Nanobody variants against an ArnR1-like winged helix-turn-helix protein

The target was an ArnR1-like winged helix-turn-helix domain-containing protein from a Thorarchaeota archaeon, possibly just one of its domains.

Target sequence: MSRKKVYRSKMRILADMMRAVQEAGVEGAGPTKILYAANLSHDRLTQYLEELLEKELITILDSNCSNKTYLLTDKGREFLREFVKVERFSEAFGIEI

Starting nanobody, numbered sequentially along the chain: QVQLQESGGGLVQAGGSLRLSCAASGSTGSPLAMGWYRQAPGKEREQVAGIFGLTSTSYADSVKGRFTISRDNDTVYLQMNSLKPEDTAVYYCAAVQESPLRKRVYKLYWGQGTQVTVSS

This is the structural model for those sequences.
Amino acid sequence: MSRKKVYRSKMRILADMMRAVQEAGVEGAGPTKILYAANLSHDRLTQYLEELLEKELITILDSNCSNKTYLLTDKGREFLREFVKVERFSEAFGIEI
Amino acid sequence: QVQLQESGGGLVQAGGSLRLSCAASGSTGSPLAMGWYRQAPGKEREQVAGIFGLTSTSYADSVKGRFTISRDNDTVYLQMNSLKPEDTAVYYCAAVQESPLRKRVYKLYWGQGTQVTVSS
């Protein structure tokens, strides 16, 4: 099967990760789910999770099962809402971001 | 200590309605998220609905259009309409709260559960 290669901006990649986190619900998204949903390498996953945590766009949900999951903060939800507006604006002019 | 107390469960005939509520207490902060789960005998617990902040909602496909989650501060509600026998389960409240022990780390807390029984 032929795959079309589409290079994503960093902002798009971060938004894709945050969407995966949002879709996981109240129990949060684990790293494996984020990696597959956002189509990331392991090195990028680690780097971008650290950045999202530092920027306080996501937070850690600590479970007693030794596995961490991630949730969006209120700031992260605001970021996604604004990103969607920019996406729709750009699409109205036939421009992808 | 964070405590979650569910109320509003009970026995109802198919086609009827129930409203569950759950209050979070013992916390110094507002929950980041709250939700409802359910578990029927012999089945795994499943998410029914979640709410992030006050307005960002999600629902299991099996309940879309029939159930509505809402939230007022530290109290979450589940309005359950058009109930079916397959909705029979113990319903659990869940809340995501910042840990009192570690800043910026959150934990998921569970209520004791409330029984909902839908008879045909």

All structures were predicted, and every verdict on binding was computed from those models rather than measured.

The binder was first altered by Ser58→Gln in CDR2, and its predicted grip on the target tightened. Serine had made no steady contact, whereas the longer glutamine hydrogen-bonded to the backbone of Gln22 in a target helix. The binder's Ala33 and Gln47 also picked up contacts with Val26 in a target loop, while its Phe52 came away from target Leu71. The extra reach of a polar side chain probably supplied a useful anchor. This variant became the reference.

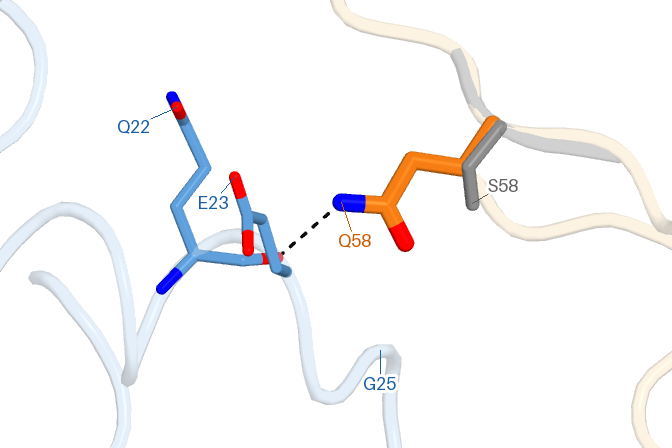
Ser58→Gln beside target Gln22, Glu23 and Gly25, with the old side chain in gray, the new one in orange and target residues in blue. Only one of the repeated predictions is pictured each time, with dashes for its possible hydrogen bonds; the text counts only contacts that most of the models share.

Under Leu32→Trp + Gly50→Val + Gln58→Leu + Tyr106→Thr, predicted binding was far worse. In the reference, Leu32 in CDR1 had rested on target Leu71 and Thr73, and Gly50 in CDR2 had grazed target Val26. Tyr106 in CDR3 had lain against target Thr59 and paired its backbone with Asp62 on the same strand. The variant could not be placed reliably on the target, so its contacts were unknown. Crowding at positions 32 and 50 or loss of the Gln58 hydrogen bond were plausible causes, and the reference stood.

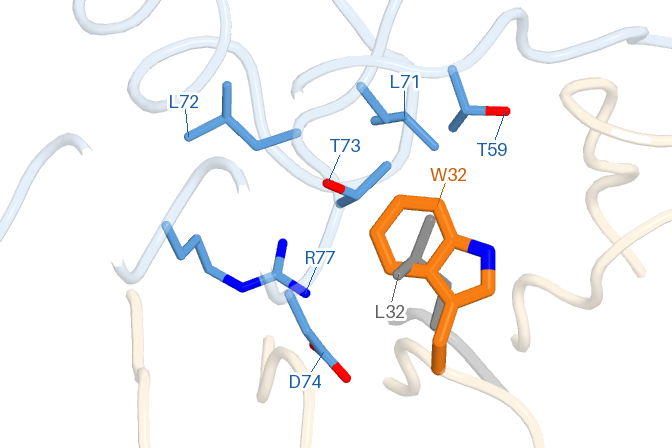
Leu32→Trp with target Thr59, Leu71, Thr73, Asp74 and Arg77.

Against the target, Leu108→Asn in CDR3 made for a far worse predicted binder. Both side chains lay against Leu61 on the target strand, but asparagine put a polar amide on that hydrophobic residue. The binder's Val96 also lost its packing on Leu61, and Tyr37 took over from Ala33 against target Val26. As this was a lone swap, the likely lesson was that Leu61 needed a nonpolar partner: an amide pays to shed its water and gets little back from a leucine. Leu108 was kept.

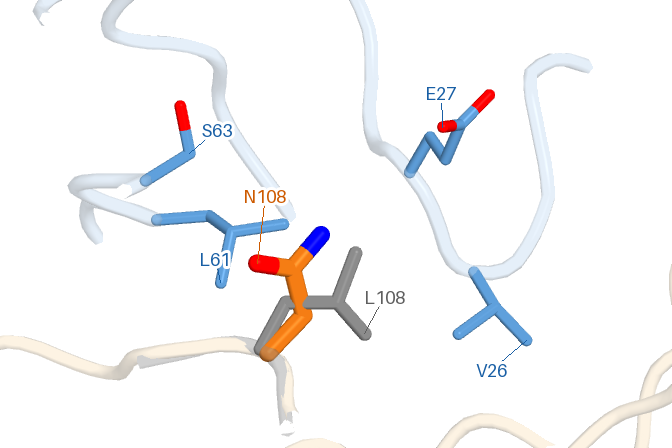
Leu108→Asn with target Val26, Glu27, Leu61 and Ser63.

With Ser56→Asp + Tyr106→Ala, the binder's modelled hold on the target grew firmer. Ser56 in CDR2 had only brushed target Arg77, while aspartate settled against it and formed salt bridges with Arg77 and Arg81, a positive patch on a helix. Ala106 gave up the tyrosine's packing on target Thr59, but its backbone now bonded to Ile60 as well as Asp62. The binder's Arg104 gained a backbone pairing with Ile60 and contact with target Leu53, and its Arg45 bridged to target Glu27, though Ala33 left Val26. Charge matching and closer strand pairing could each have contributed. Both swaps were carried into the new reference.

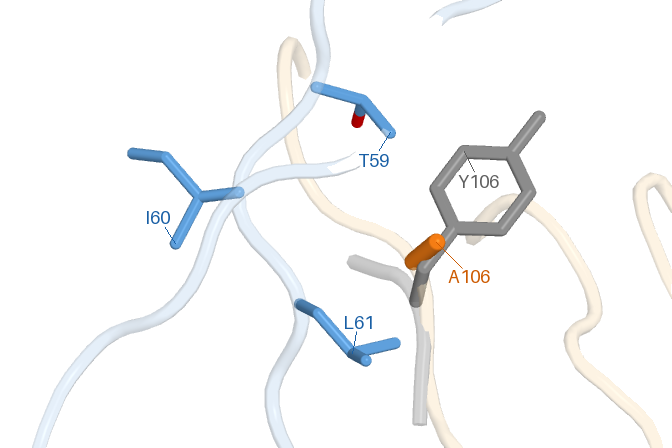
Tyr106→Ala with target Thr59, Ile60 and Leu61.

Under Leu54→Phe + Glu98→Arg, predicted binding was essentially unaffected. Position 54 in CDR2 had no lasting contact with either side chain, and position 98 in CDR3 only skimmed target Thr73 whichever charge it carried. The binder's Leu108 added a contact with target Glu27. Both swapped sites apparently lay too far toward the margin for these changes to matter, and neither swap was adopted.

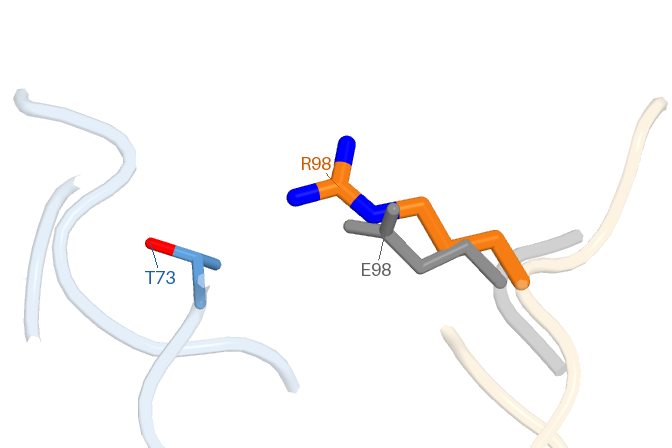
Glu98→Arg with target Thr73.

Leu108→Phe made for a worse binder in the prediction. In the current reference, Leu108 had fitted against target Leu61 and Ser63 and paired its backbone with Asp62. Phenylalanine kept Leu61 and reached Val26 and Glu27, but lost Ser63 and the backbone pairing. The binder's framework shifted its hold too: Tyr37 traded its bond to the backbone of target Glu27 for one to the side chain, Arg45 lost its salt bridge, and Gln47 let go of the Val26 backbone. Phe52 regained target Leu71. Hydrophobicity alone was evidently insufficient, and the ring may have been too bulky to sit between strand and loop. The reference was retained.

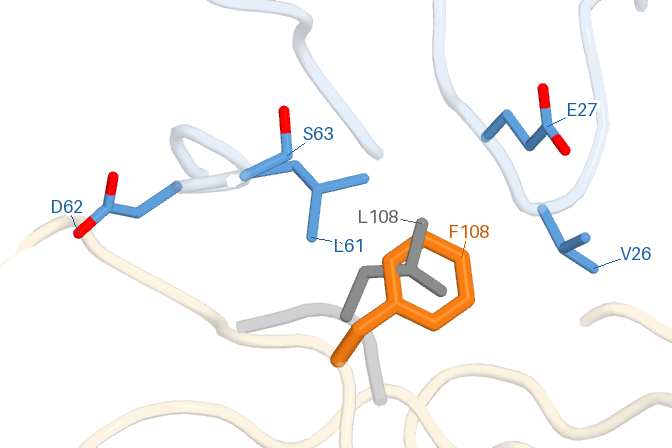
Leu108→Phe with target Val26, Glu27, Leu61, Asp62 and Ser63.

The binder was next altered by Glu98→Arg + Val105→Thr, which left its predicted grip about as it was. Arg98 again only skimmed target Thr73. Val105 in CDR3 had hydrogen-bonded through its backbone to target Thr59, whereas the similarly sized threonine made just glancing contact with Thr59 and Ile60. The binder's Ala33 and Leu108 gained packing on target Val26 and Glu27 respectively, perhaps offsetting that loss. The reference did not change.

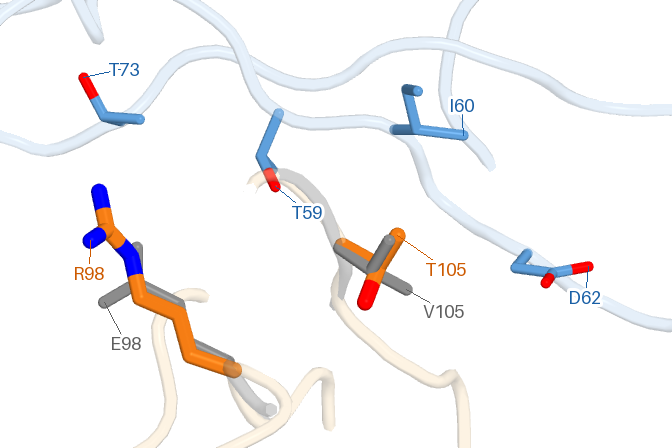
Val105→Thr and Glu98→Arg with target Thr59, Ile60, Asp62 and Thr73.

Under Phe52→Leu + Asp56→Asn + Arg102→Asn + Arg104→Tyr, computed binding was worse. In CDR2, Leu52 kept the phenylalanine's contacts with target Gly25 and Val26 but exchanged Arg77 for Gln22. Neutral Asn56 also turned to Gln22, abandoning Arg77 and Arg81. In CDR3, Asn102 lost the salt bridge to target Asp62, and Tyr104 lost the one to target Glu50 while keeping its backbone bonds and its contact with Leu53. The binder's Arg45 and Gln47 released the target loop as well. The loss of charge pairing was a reasonable explanation, though no single swap could be blamed, and the variant was dropped.

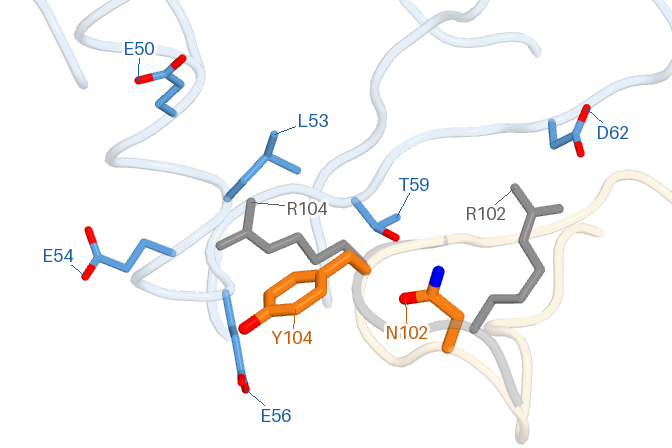
Arg104→Tyr and Arg102→Asn with target Glu50, Leu53, Thr59 and Asp62.

Val96→Ala + Gln97→Ile + Glu98→Arg + Val105→Thr, all in CDR3, made for a better predicted binder. Ala96 only grazed target Leu61 and Leu71, on which valine had packed, and position 97 had no steady contact before or after. Arg98 stayed at the fringe of target Thr73, and this time Thr105 kept the backbone bond to Thr59. The binder's Ala33 and Leu108 again gained target Val26 and Glu27, while Leu32 left Thr73. Since the swaps at 98 and 105 had been neutral as a pair, the gain seemed to need Ala96, Ile97 or both. The contacts did not explain it, though a change in how CDR3 sat was possible. All four swaps entered the reference.

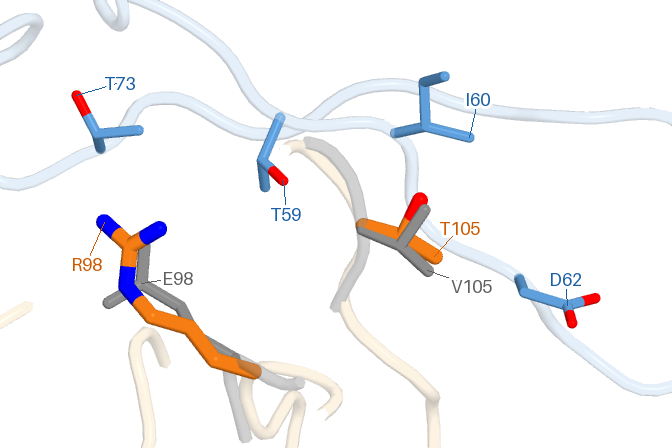
Val105→Thr and Glu98→Arg with target Thr59, Ile60, Asp62 and Thr73.

After Met34→Val + Lys107→Ile, the binder's expected grip stayed much the same. Position 34 in CDR1 remained in marginal contact with target Val26, as did position 107 in CDR3 with Leu61 and Asp62. Although the lysine lay near an acid, it had formed no salt bridge, which may be why its charge was not missed. Neither swap was kept.

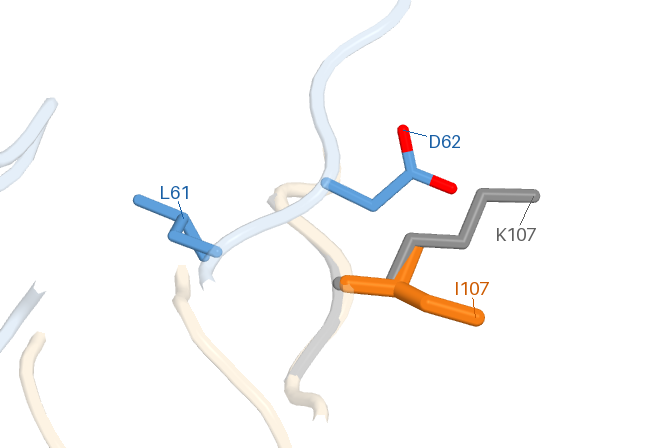
Lys107→Ile with target Leu61 and Asp62.

Under Gly53→Lys + Ala94→Arg + Lys107→Gln + Leu108→Gln, modelled binding was much worse. Two previously marginal positions gained contacts: Lys53 in CDR2 formed a salt bridge with target Asp74, and Arg94 in CDR3 bonded to the backbone of target Val26. Gln107 scarcely reached Asp62. Gln108, however, kept only target Leu61, losing Glu27, Ser63 and the backbone pairing with Asp62. The binder's Tyr37 and Gln47 lost their bonds to the target loop's backbone, and Trp110 came off Glu27. A polar amide at 108 echoed the asparagine result, although the long new side chains at 53 and 94 could also have interfered. The reference stood.

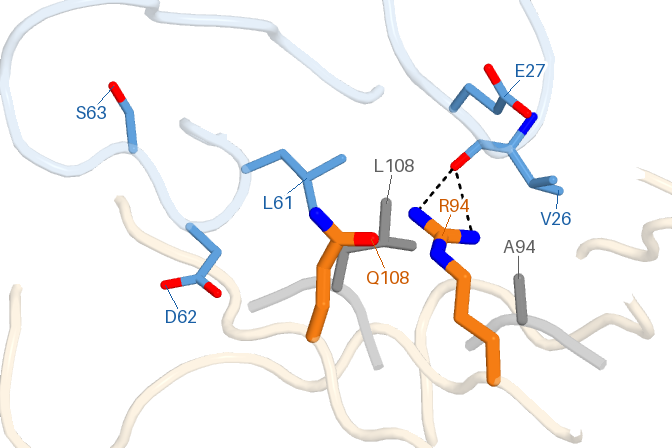
Leu108→Gln and Ala94→Arg with target Val26, Glu27, Leu61, Asp62 and Ser63.

Gly53→Leu + Asp56→Thr + Arg104→Ser + Lys107→Leu made for a poorer binder by prediction. Leu53 and Leu107 of the binder came to rest on target Asp74 and Asp62 respectively, setting nonpolar groups against acids. Thr56 lost the salt bridges to the target's arginines and only brushed Arg81. Ser104 preserved the backbone bonds to target Thr59 and Ile60, but no longer reached Glu50 or Leu53. The added packing apparently did not make up for the missing charge pairs, and the variant was set aside.

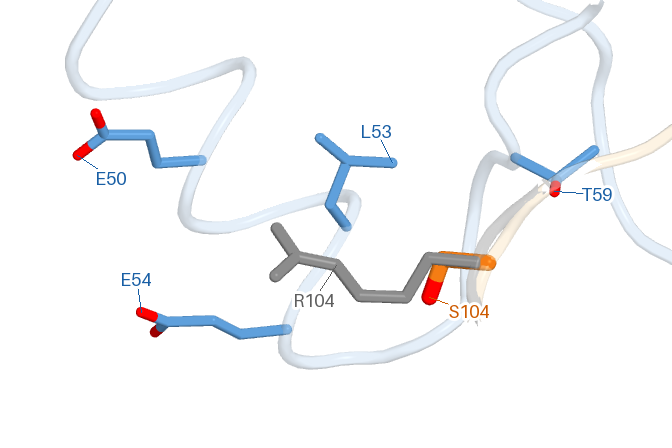
Arg104→Ser with target Glu50, Leu53, Glu54 and Thr59.

The binder was altered by Met34→Asn alone, with no real change in its predicted grip. Asparagine, like methionine and valine before it, hardly met target Val26. The interface seemed indifferent to this side chain, although that said little about the stability of the nanobody itself. Met34 stayed.

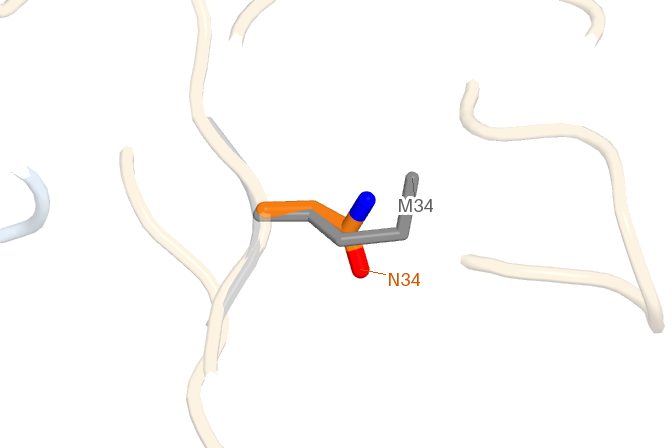
Met34→Asn, with no target residue near enough to be drawn.

Under Arg104→Tyr + Leu108→Met, binding was predicted to be worse. Tyr104 kept its backbone bonds and lay against target Leu53 and Glu54, but could not replace the salt bridge to Glu50. Met108 retained all the leucine's contacts, including the backbone pairing, and added target Val26. That made the lost charge at 104 the likelier cause, though a cost from the more flexible methionine could not be excluded. The reference was unchanged.

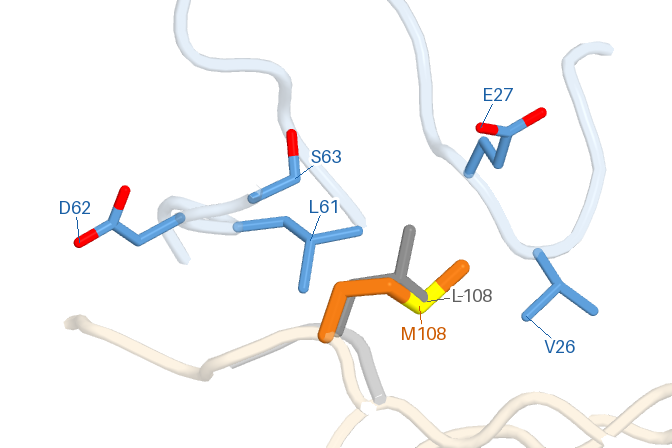
Leu108→Met with target Val26, Glu27, Leu61, Asp62 and Ser63.

Arg102→Gln made for an essentially unchanged binder in the models. The salt bridge to target Asp62 disappeared, and glutamine found no stable partner. This bridge therefore looked dispensable, perhaps because it was exposed to water, suggesting that the earlier variant containing Asn102 had suffered mainly from its other swaps. The reference kept Arg102.

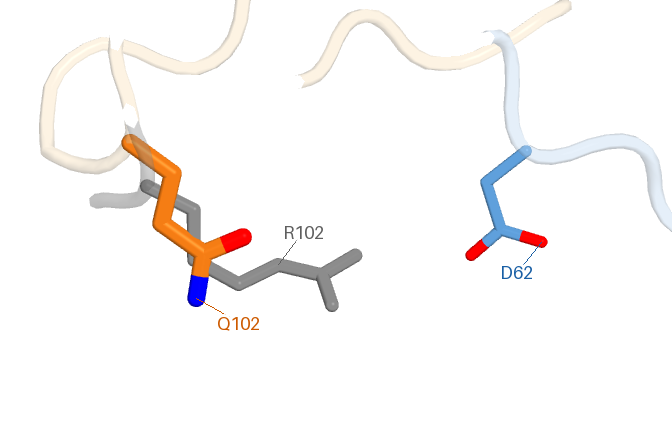
Arg102→Gln with target Asp62.

With Phe52→Pro + Gly53→Trp + Arg98→Ser + Arg104→Met, the binder's predicted grip loosened greatly. Pro52 gave up the ring's packing on target Gly25, Val26 and Arg77, leaving a backbone bond to Arg77. Trp53 now leaned on that arginine, while the binder's Asp56 stopped packing there and bonded to target Gln22. Ser98 lost its faint contact with target Thr73. Met104 kept its backbone bonds but exchanged target Glu50 and Leu53 for Glu56 and Thr59. The binder's Tyr37 and Gln47 also released the backbone of the target loop. A distorted CDR2 and the missing arginine at 104 may both have contributed, and the variant was not adopted.

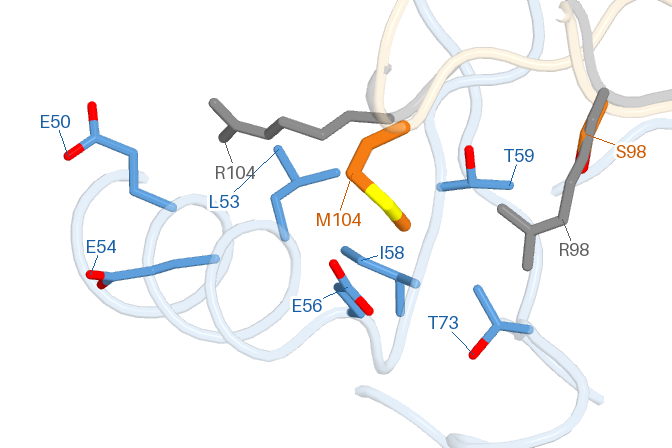
Arg104→Met and Arg98→Ser with target Glu50, Leu53, Glu56, Thr59 and Thr73.

The best design overall carried Ser56→Asp + Ser58→Gln + Val96→Ala + Gln97→Ile + Glu98→Arg + Val105→Thr + Tyr106→Ala. It was predicted to bind far better than the starting nanobody, and its interface was modelled with confidence.

Final sequence: QVQLQESGGGLVQAGGSLRLSCAASGSTGSPLAMGWYRQAPGKEREQVAGIFGLTDTQYADSVKGRFTISRDNDTVYLQMNSLKPEDTAVYYCAAAIRSPLRKRTAKLYWGQGTQVTVSS

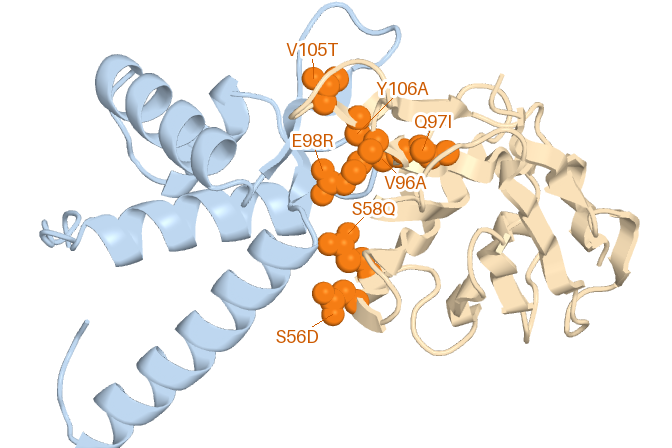
The final complex, with the target in pale blue, the binder in pale orange and the side chains that differ from the start as orange spheres.

The predictions favored a binder that ran CDR3 positions 104 to 108 along the target strand from Thr59 to Asp62, attached largely through backbone hydrogen bonds. Alanine sufficed at 106, while leucine suited 108, against target Leu61. Lone swaps there to a polar amide or an aromatic ring lowered predicted binding. The target's Gly25 to Glu27 loop was held by the binder's Ala33, Tyr37, Gln47, Phe52 and Trp110, and glutamine was favored at 58 for reaching the backbone of target Gln22.

The models also favored an acid at binder position 56, facing target Arg77 and Arg81, and arginine at 104, facing target Glu50. Every variant that removed either charge, replaced Phe52 or enlarged Gly53 fared worse, so these were changes to avoid, although none was tested alone. Binder positions 34, 54, 98, 102 and 107 appeared more tolerant. Extra contacts generally brought no predicted benefit when they came at the expense of the strand pairing, the hold on the loop or the charge pairs at 56 and 104.